Refining a minibinder against a Crp-like helix-turn-helix protein

The target was a Crp-like helix-turn-helix domain-containing protein from Paenibacillus algorifonticola, and the sequence used may represent just one domain of it.

Target sequence: MNGMSQLTQHLALGNLHDKILHALMRLGKDFGLISAGEFDKINFPLSHQEIAHLVGASRESVTIALQELAKEGFISTGFRTVCIHKGKLLERPAT

The site combined hydrophobic side chains, acidic groups and exposed backbone. Target L27, D30 and F31 lay in one helical stretch and E50, H53 and L54 in another, while G32, L33, I34, P45 and L46 lay in loops. All structures and binding outcomes described here came from computation, not experiment.

Starting binder sequence: DPLLREILRVVNRMIRIVEAMEAGPSPESEEARREVYRELRRLARRLKRSGRHPRLYVFFRVLLYSIRQQRSPRVILRALRAFRRSVRSALA

Predicted structure:
Amino acid sequence: MNGMSQLTQHLALGNLHDKILHALMRLGKDFGLISAGEFDKINFPLSHQEIAHLVGASRESVTIALQELAKEGFISTGFRTVCIHKGKLLERPAT
Amino acid sequence: DPLLREILRVVNRMIRIVEAMEAGPSPESEEARREVYRELRRLARRLKRSGRHPRLYVFFRVLLYSIRQQRSPRVILRALRAFRRSVRSALA
Repeated sequence: MNGMSQLTQHLALGNLHDKILHALMRLGKDFGLISAGEFDKINFPLSHQEIAHLVGASRESVTIALQELAKEGFISTGFRTVCIHKGKLLERPAT
Repeated sequence: DPLLREILRVVNRMIRIVEAMEAGPSPESEEARREVYRELRRLARRLKRSGRHPRLYVFFRVLLYSIRQQRSPRVILRALRAFRRSVRSALA
């Protein structure tokens, strides 16, 4: 299923943004990482450098992509953490 | 790659221990789990020092984090099996 790439393309976001979202959703699913008190959020103990290793990109590119994803409401970031807002992802018809 | 093969062997051993704990934990299985967890931590440090598998190392860190959170055996098994798939992929 390639719904994440269609979602980010619809919002004029690129291939790196799709890779980041796919990697984070996969980690949440595979490792059972759920934020306390938020049904729609998945919280990960990851730095920007670690995300860069996951998706095969530079840390700098990932930082920019994360800023753009946060601006669009797909994620929020904190100190060495990233949180996905699953509700935002589910609003799109073209998954 | 002998390090990845050693990682795979130890992951398989942990899976068997956690499967047995799902059916009924015992002091022996709890101690075995702690010993294998320490071995997994040592392997993760070796993988980090090798520098050859940075993506796999991130998965390894997330696995160890999940185990430390003392989640249910079902959650830990899912994480272990997911990590095992990543190790197998790196060996292929």

This 92-residue minibinder met the site with its third and fourth helices. Each step made one or more swaps in the incumbent, the best design so far, and was judged against it.

Step 1 made Q70N/A82T. Binder Q70, in a loop, had no lasting contact with the target, while A82 in helix 4 rested against target D30 and F31. The pair was predicted to improve binding and became the incumbent. N70 formed a hydrogen bond to the backbone of target G32, and T82 kept alanine's partners. The shorter amide may have been better placed, or threonine may have filled the space better, but neither was tested alone.

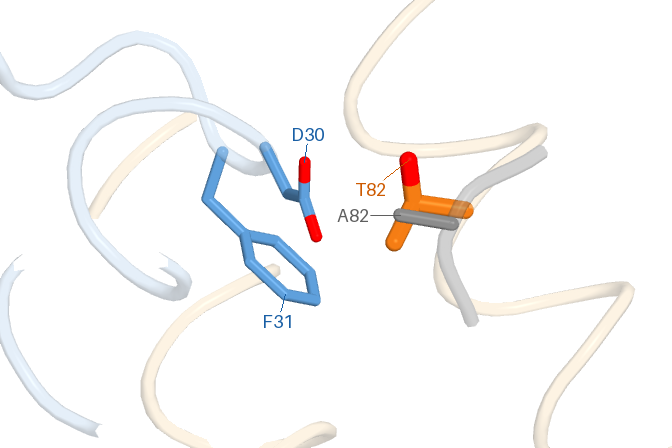
A82T beside target D30 and F31, with the old side chain in gray, the new one in orange and target residues in blue. These views use one predicted model apiece and draw its polar contacts as dashes; the text goes by what most predictions agree on, which may be fewer bonds.

Step 2 tried R55W in helix 3, where the arginine lay against target L54. This was predicted to be strongly deleterious. The tryptophan only grazed target H53 and L54, and binder R61 now sat near the similarly charged target R80. A rigid double ring probably could not follow the surface as arginine's flexible chain had.

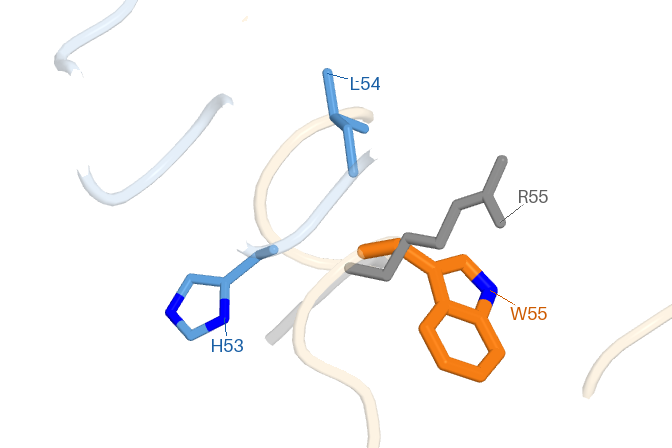
R55W with target H53 and L54.

Step 3 made R61K in helix 3. The arginine hydrogen-bonded to the backbone of target P45 and leaned on target E50, forming a salt bridge with it. The swap was predicted to be beneficial and was carried forward. Lysine kept all these interactions, so the contacts did not explain the gain, though its smaller charged tip may have fitted more easily.

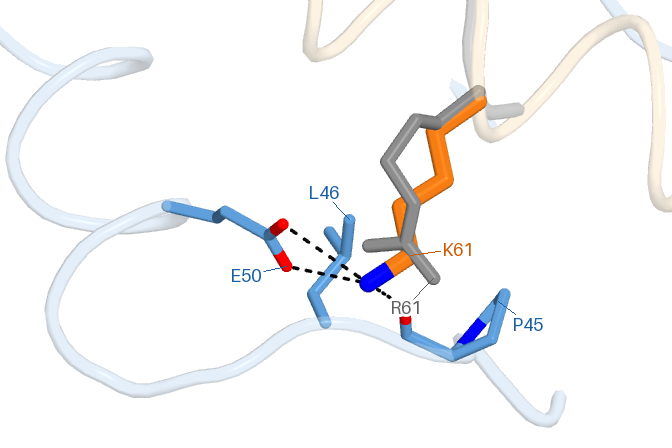
R61K with target P45, L46 and E50.

Step 4 changed that residue again with K61M, replacing the lysine that linked target P45 and E50. Binding was predicted to be severely impaired, and lysine stayed. Methionine merely brushed E50, and binder S66 also lost its hold on target F31. Methionine resembles lysine in length but has neither a charge nor a donor group, which suggested that this position needed both.

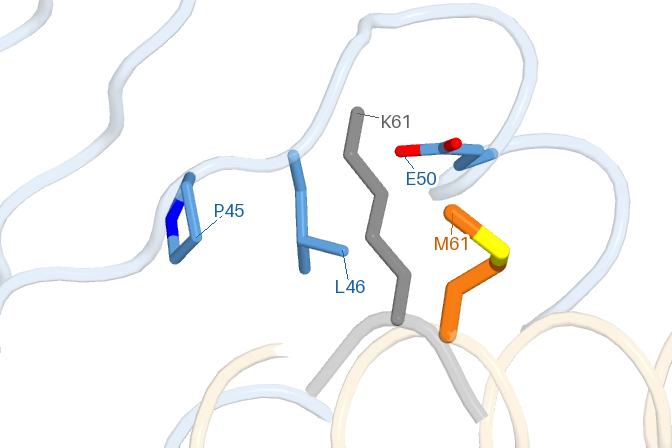
K61M with target P45, L46 and E50.

Step 5 combined R55H/Y57F in helix 3. Binder R55 lay against target L54 and hydrogen-bonded to its backbone, while Y57 just reached target E50. The combination was predicted to be deleterious and was dropped. H55 retained arginine's interactions, and F57 remained marginal. Losing arginine's charge or tyrosine's hydroxyl could have mattered, but the contacts showed no clear cause.

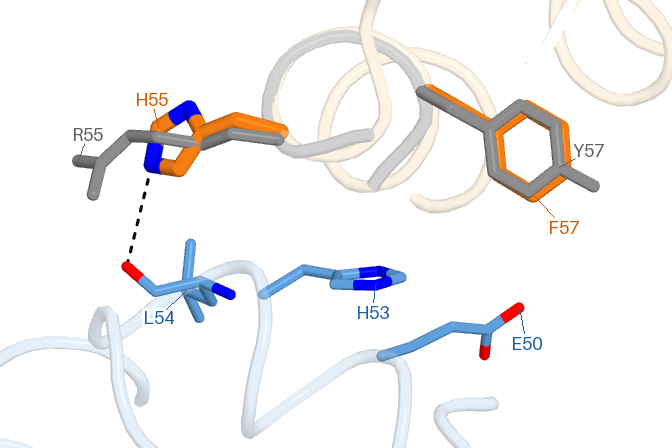
R55H/Y57F with target E50, H53 and L54.

Step 6 introduced R71F/A79V. Binder R71, in the loop, had no persistent partner on the target, and A79 in helix 4 sat against target F31. The pair was predicted to impair binding greatly. F71 settled against target G32 and L33, and V79 still met F31, so added contact did not mean a better design. Valine may have crowded the ring, or the loop may have been better off with arginine.

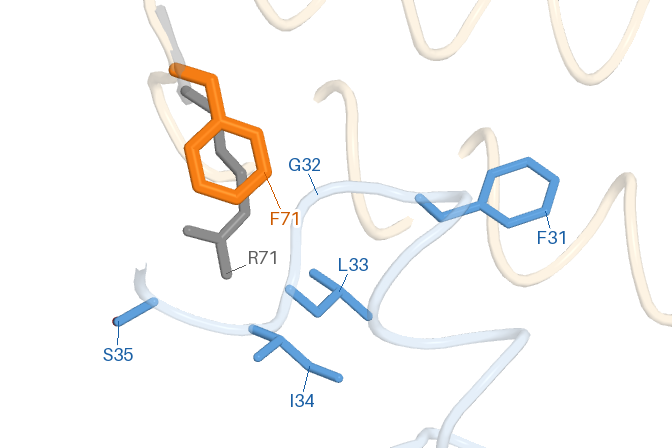
R71F with the target stretch from F31 to S35.

Step 7 made S66A/R71M. Binder S66, in helix 3, touched target F31 and hydrogen-bonded to its backbone, while R71 had no regular partner. These swaps were predicted to be highly deleterious. A66 only skimmed target L33, and M71 lay against that leucine. Binder T82 gained a hydrogen bond to the backbone of target D30, but binder V58 lost target L54. Removing the serine hydroxyl was a plausible cause, although this step and the previous one both also removed R71.

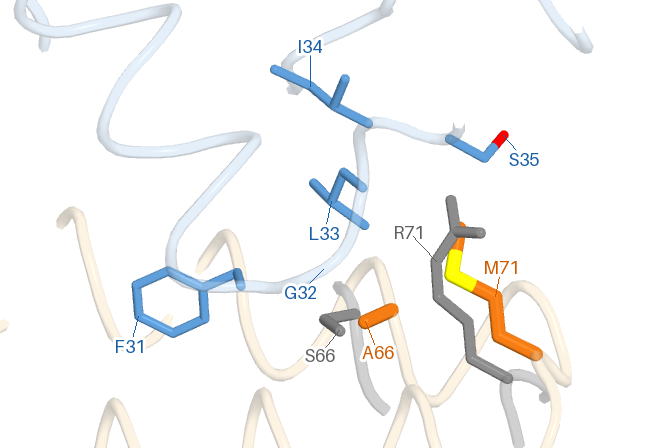
S66A/R71M with the target stretch from F31 to S35.

Step 8 tested K48R/Q69K, in helices 2 and 3 respectively. Neither original residue touched the target consistently. The result was predicted to be neutral, and the incumbent stayed. R48 remained out of contact and K69 only brushed target L33, so the interface had probably changed little.

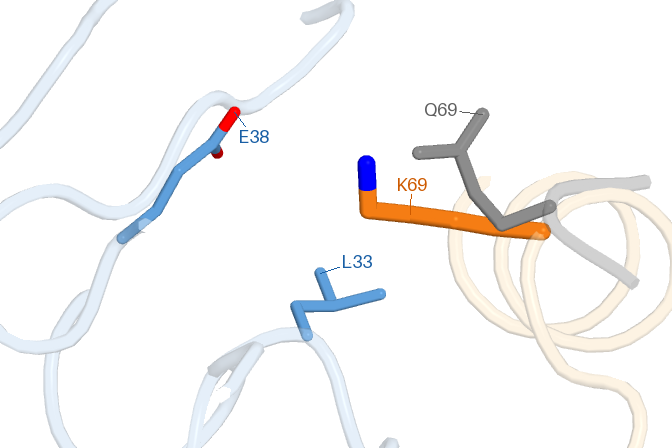
Q69K with target L33 and E38.

Step 9 paired the same helix 3 swap with another in helix 2, giving E28G/Q69K. Binder E28, like Q69, had no stable contact with the target. Binding was predicted to be essentially unchanged, and the pair was not adopted. Neither new residue engaged the target. Glycine tends to destabilize helices, but no such cost was apparent here.

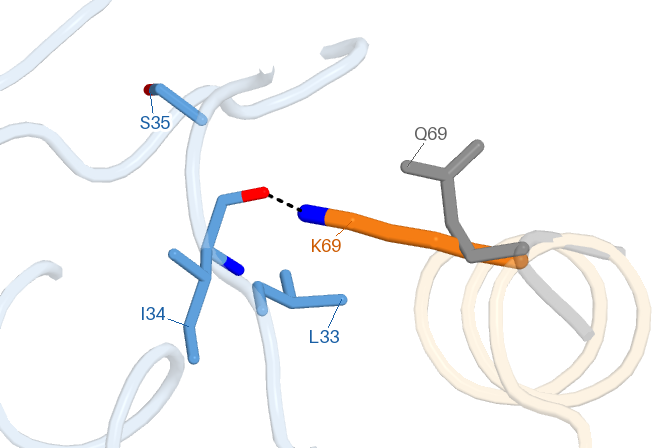
Q69K with target L33, I34 and S35.

Step 10 made Y57S, removing the ring that lightly touched target E50. This was predicted to be neutral and was not retained. Serine did not engage the target. Binder K61 gained contact with target P45, while binder V58 lost target L54 and binder F59 and F83 lost target F31. Despite this shuffling, the tyrosine appeared dispensable.

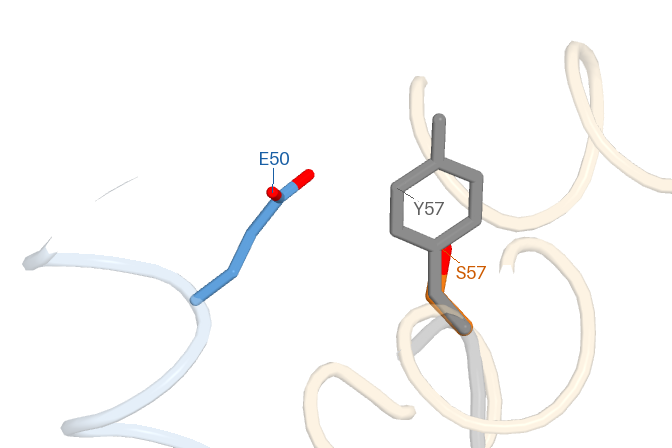
Y57S with target E50.

Step 11 tried V58N in helix 3, where valine nestled among target L46, E50 and L54. The swap was predicted to be strongly deleterious. No reliable bound arrangement emerged, so the new contacts could not be described. Asparagine is close to valine in size, and burying its polar amide between leucines was the likely problem.

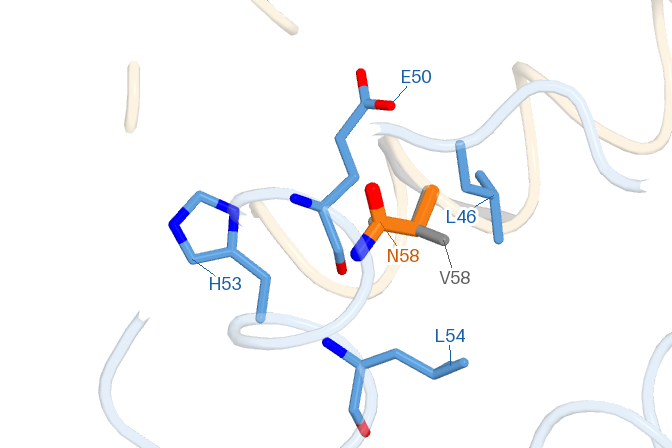
V58N laid onto the earlier design's pose, with target L46, E50, H53 and L54.

Step 12 made V62Y in helix 3, at a valine resting on target F31 and L33. It was predicted to impair binding sharply. The tyrosine reached target L27, D30, F31 and F44 and hydrogen-bonded to D30, and binder Y65 also met F44. However, binder S66 no longer lay against F31, and binder T82 lost both D30 and F31. The large ring seemed to make its contacts by displacing its neighbors.

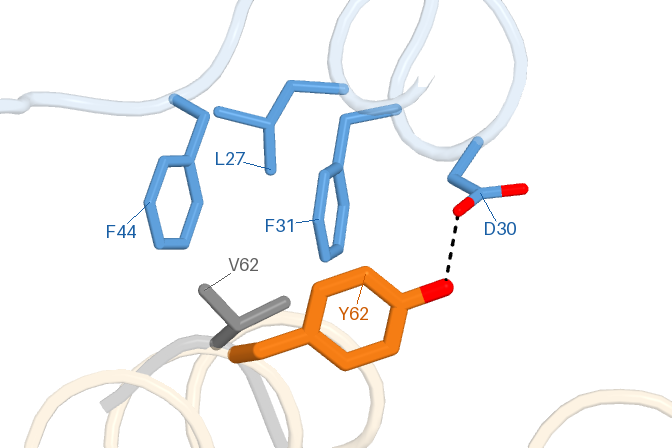
V62Y, with the old binder laid onto the new pose, beside target L27, D30, F31 and F44.

Step 13 combined Y57H/F83L. Binder Y57 was at the fringe of target E50, and F83 in helix 4 lay against target F31. The pair was predicted to be deleterious and was set aside. H57 had no lasting contact, L83 scarcely reached F31, and binder S66 no longer rested on that ring. Since position 57 had tolerated serine, losing the aromatic side chain at 83 was the likelier cause, though it was not isolated.

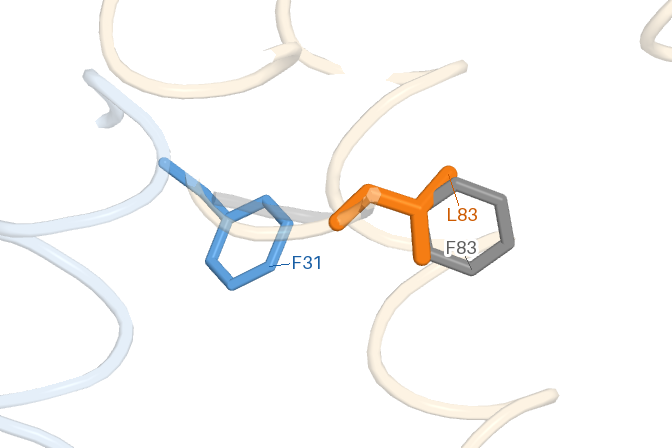
F83L with target F31.

Step 14 made L8E/Y65V. Binder L8 in helix 1 did not engage the target, while Y65 in helix 3 covered target L33 and P45. This pair was predicted to improve binding and became the new incumbent. E8 stayed out of the interface, and V65 kept both of tyrosine's partners. Binder Q69 now lay against target I34 and hydrogen-bonded to its backbone. The smaller valine may have let the helix approach the target loop, but a contribution from E8 could not be excluded.

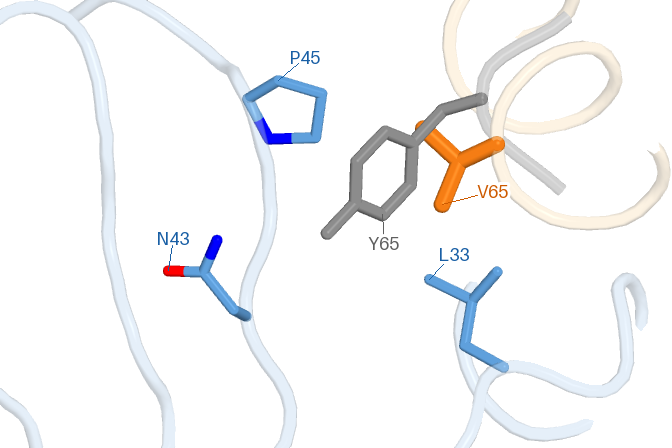
Y65V with target L33, N43 and P45.

Step 15 tried L63Y in helix 3, where leucine touched target F31. This was predicted to be very deleterious. Tyrosine still met F31, but binder Q69 lost its interactions with target I34, and binder V75 lost target G32. The extra bulk probably pushed the binder away from that loop.

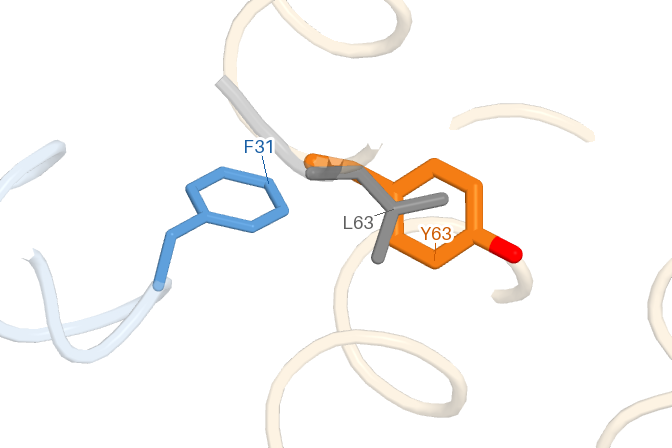
L63Y with target F31.

Step 16 introduced P54I/R78E. Binder P54 in helix 3 rested on target H53, and R78 in helix 4 formed a salt bridge with target D30. Together the swaps were predicted to impair binding severely. I54 still met H53, but E78 no longer engaged the target. Binder R55 stopped lying against target L54, and binder Q69 lost target I34. Placing an acid near D30 was a likely cause, although replacing proline could also have altered the helix.

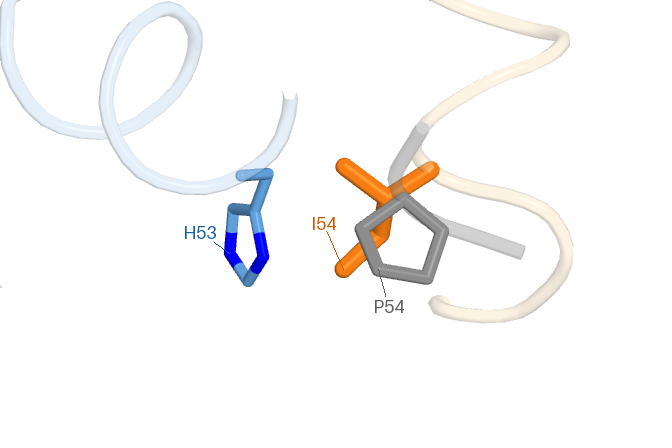
P54I with target H53.

Step 17 made V58M, at the valine seated among target L46, E50 and L54. It was predicted to be deleterious, though less so than asparagine had been in an earlier incumbent. Methionine kept the same partners, while binder V62 gained target L27 and P45 and binder N70 gained target I34. However, binder R55 and K61 no longer lay closely against target L54 and E50, respectively. The longer chain apparently suited the hydrophobic surroundings but disturbed the fit.

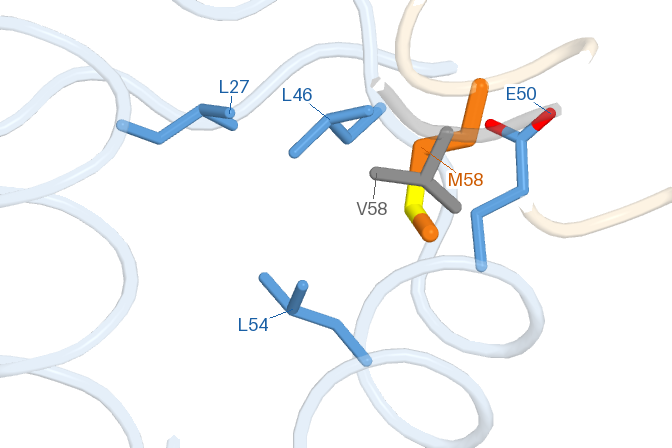
V58M with target L27, L46, E50 and L54.

The best design overall was therefore the one from step 14, carrying L8E/R61K/Y65V/Q70N/A82T. It was predicted to bind far better than the starting design, and its interface was modelled with confidence.

Final binder sequence: DPLLREIERVVNRMIRIVEAMEAGPSPESEEARREVYRELRRLARRLKRSGRHPRLYVFFKVLLVSIRQNRSPRVILRALRTFRRSVRSALA

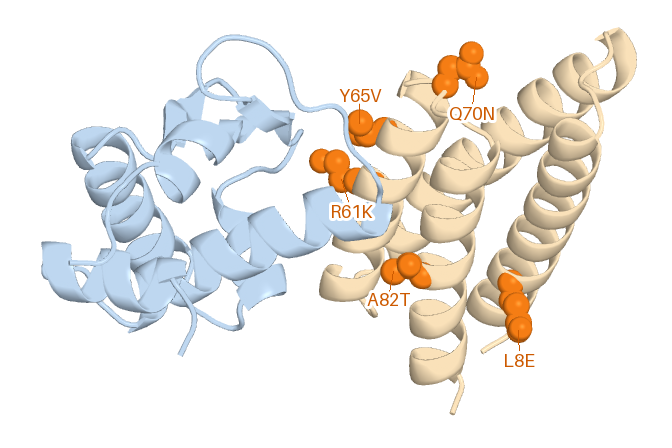
The final complex, with the target in pale blue, the binder in pale orange and side chains that differ from the start as orange spheres.

For this target, the predictions favored a closely fitted hydrophobic core. Binder F59, V62, L63, A79, T82 and F83 surrounded target F31, while binder V58 sat among target L46, E50 and L54. Valine was preferred to a polar or longer residue at 58, and tyrosine fared badly at both 62 and 63. A compact valine at binder position 65, against target L33 and P45, was favored as part of a pair.

Around that core, the predictions favored positive charges facing the target's acids and hydrogen bonds to its backbone. The clearest case was binder K61, which served both target E50 and P45. In the final model, binder R78 paired with target D30, and binder R55, S66, Q69 and R71 bonded to the backbone of target L54, F31, I34 and G32, respectively, though most of these residues were changed only in pairs. Binder positions 28, 48 and 57 appeared more forgiving. The predictions argued against removing the charge at 61, putting tryptophan at 55, and adding bulk that gained contacts at the expense of neighboring ones.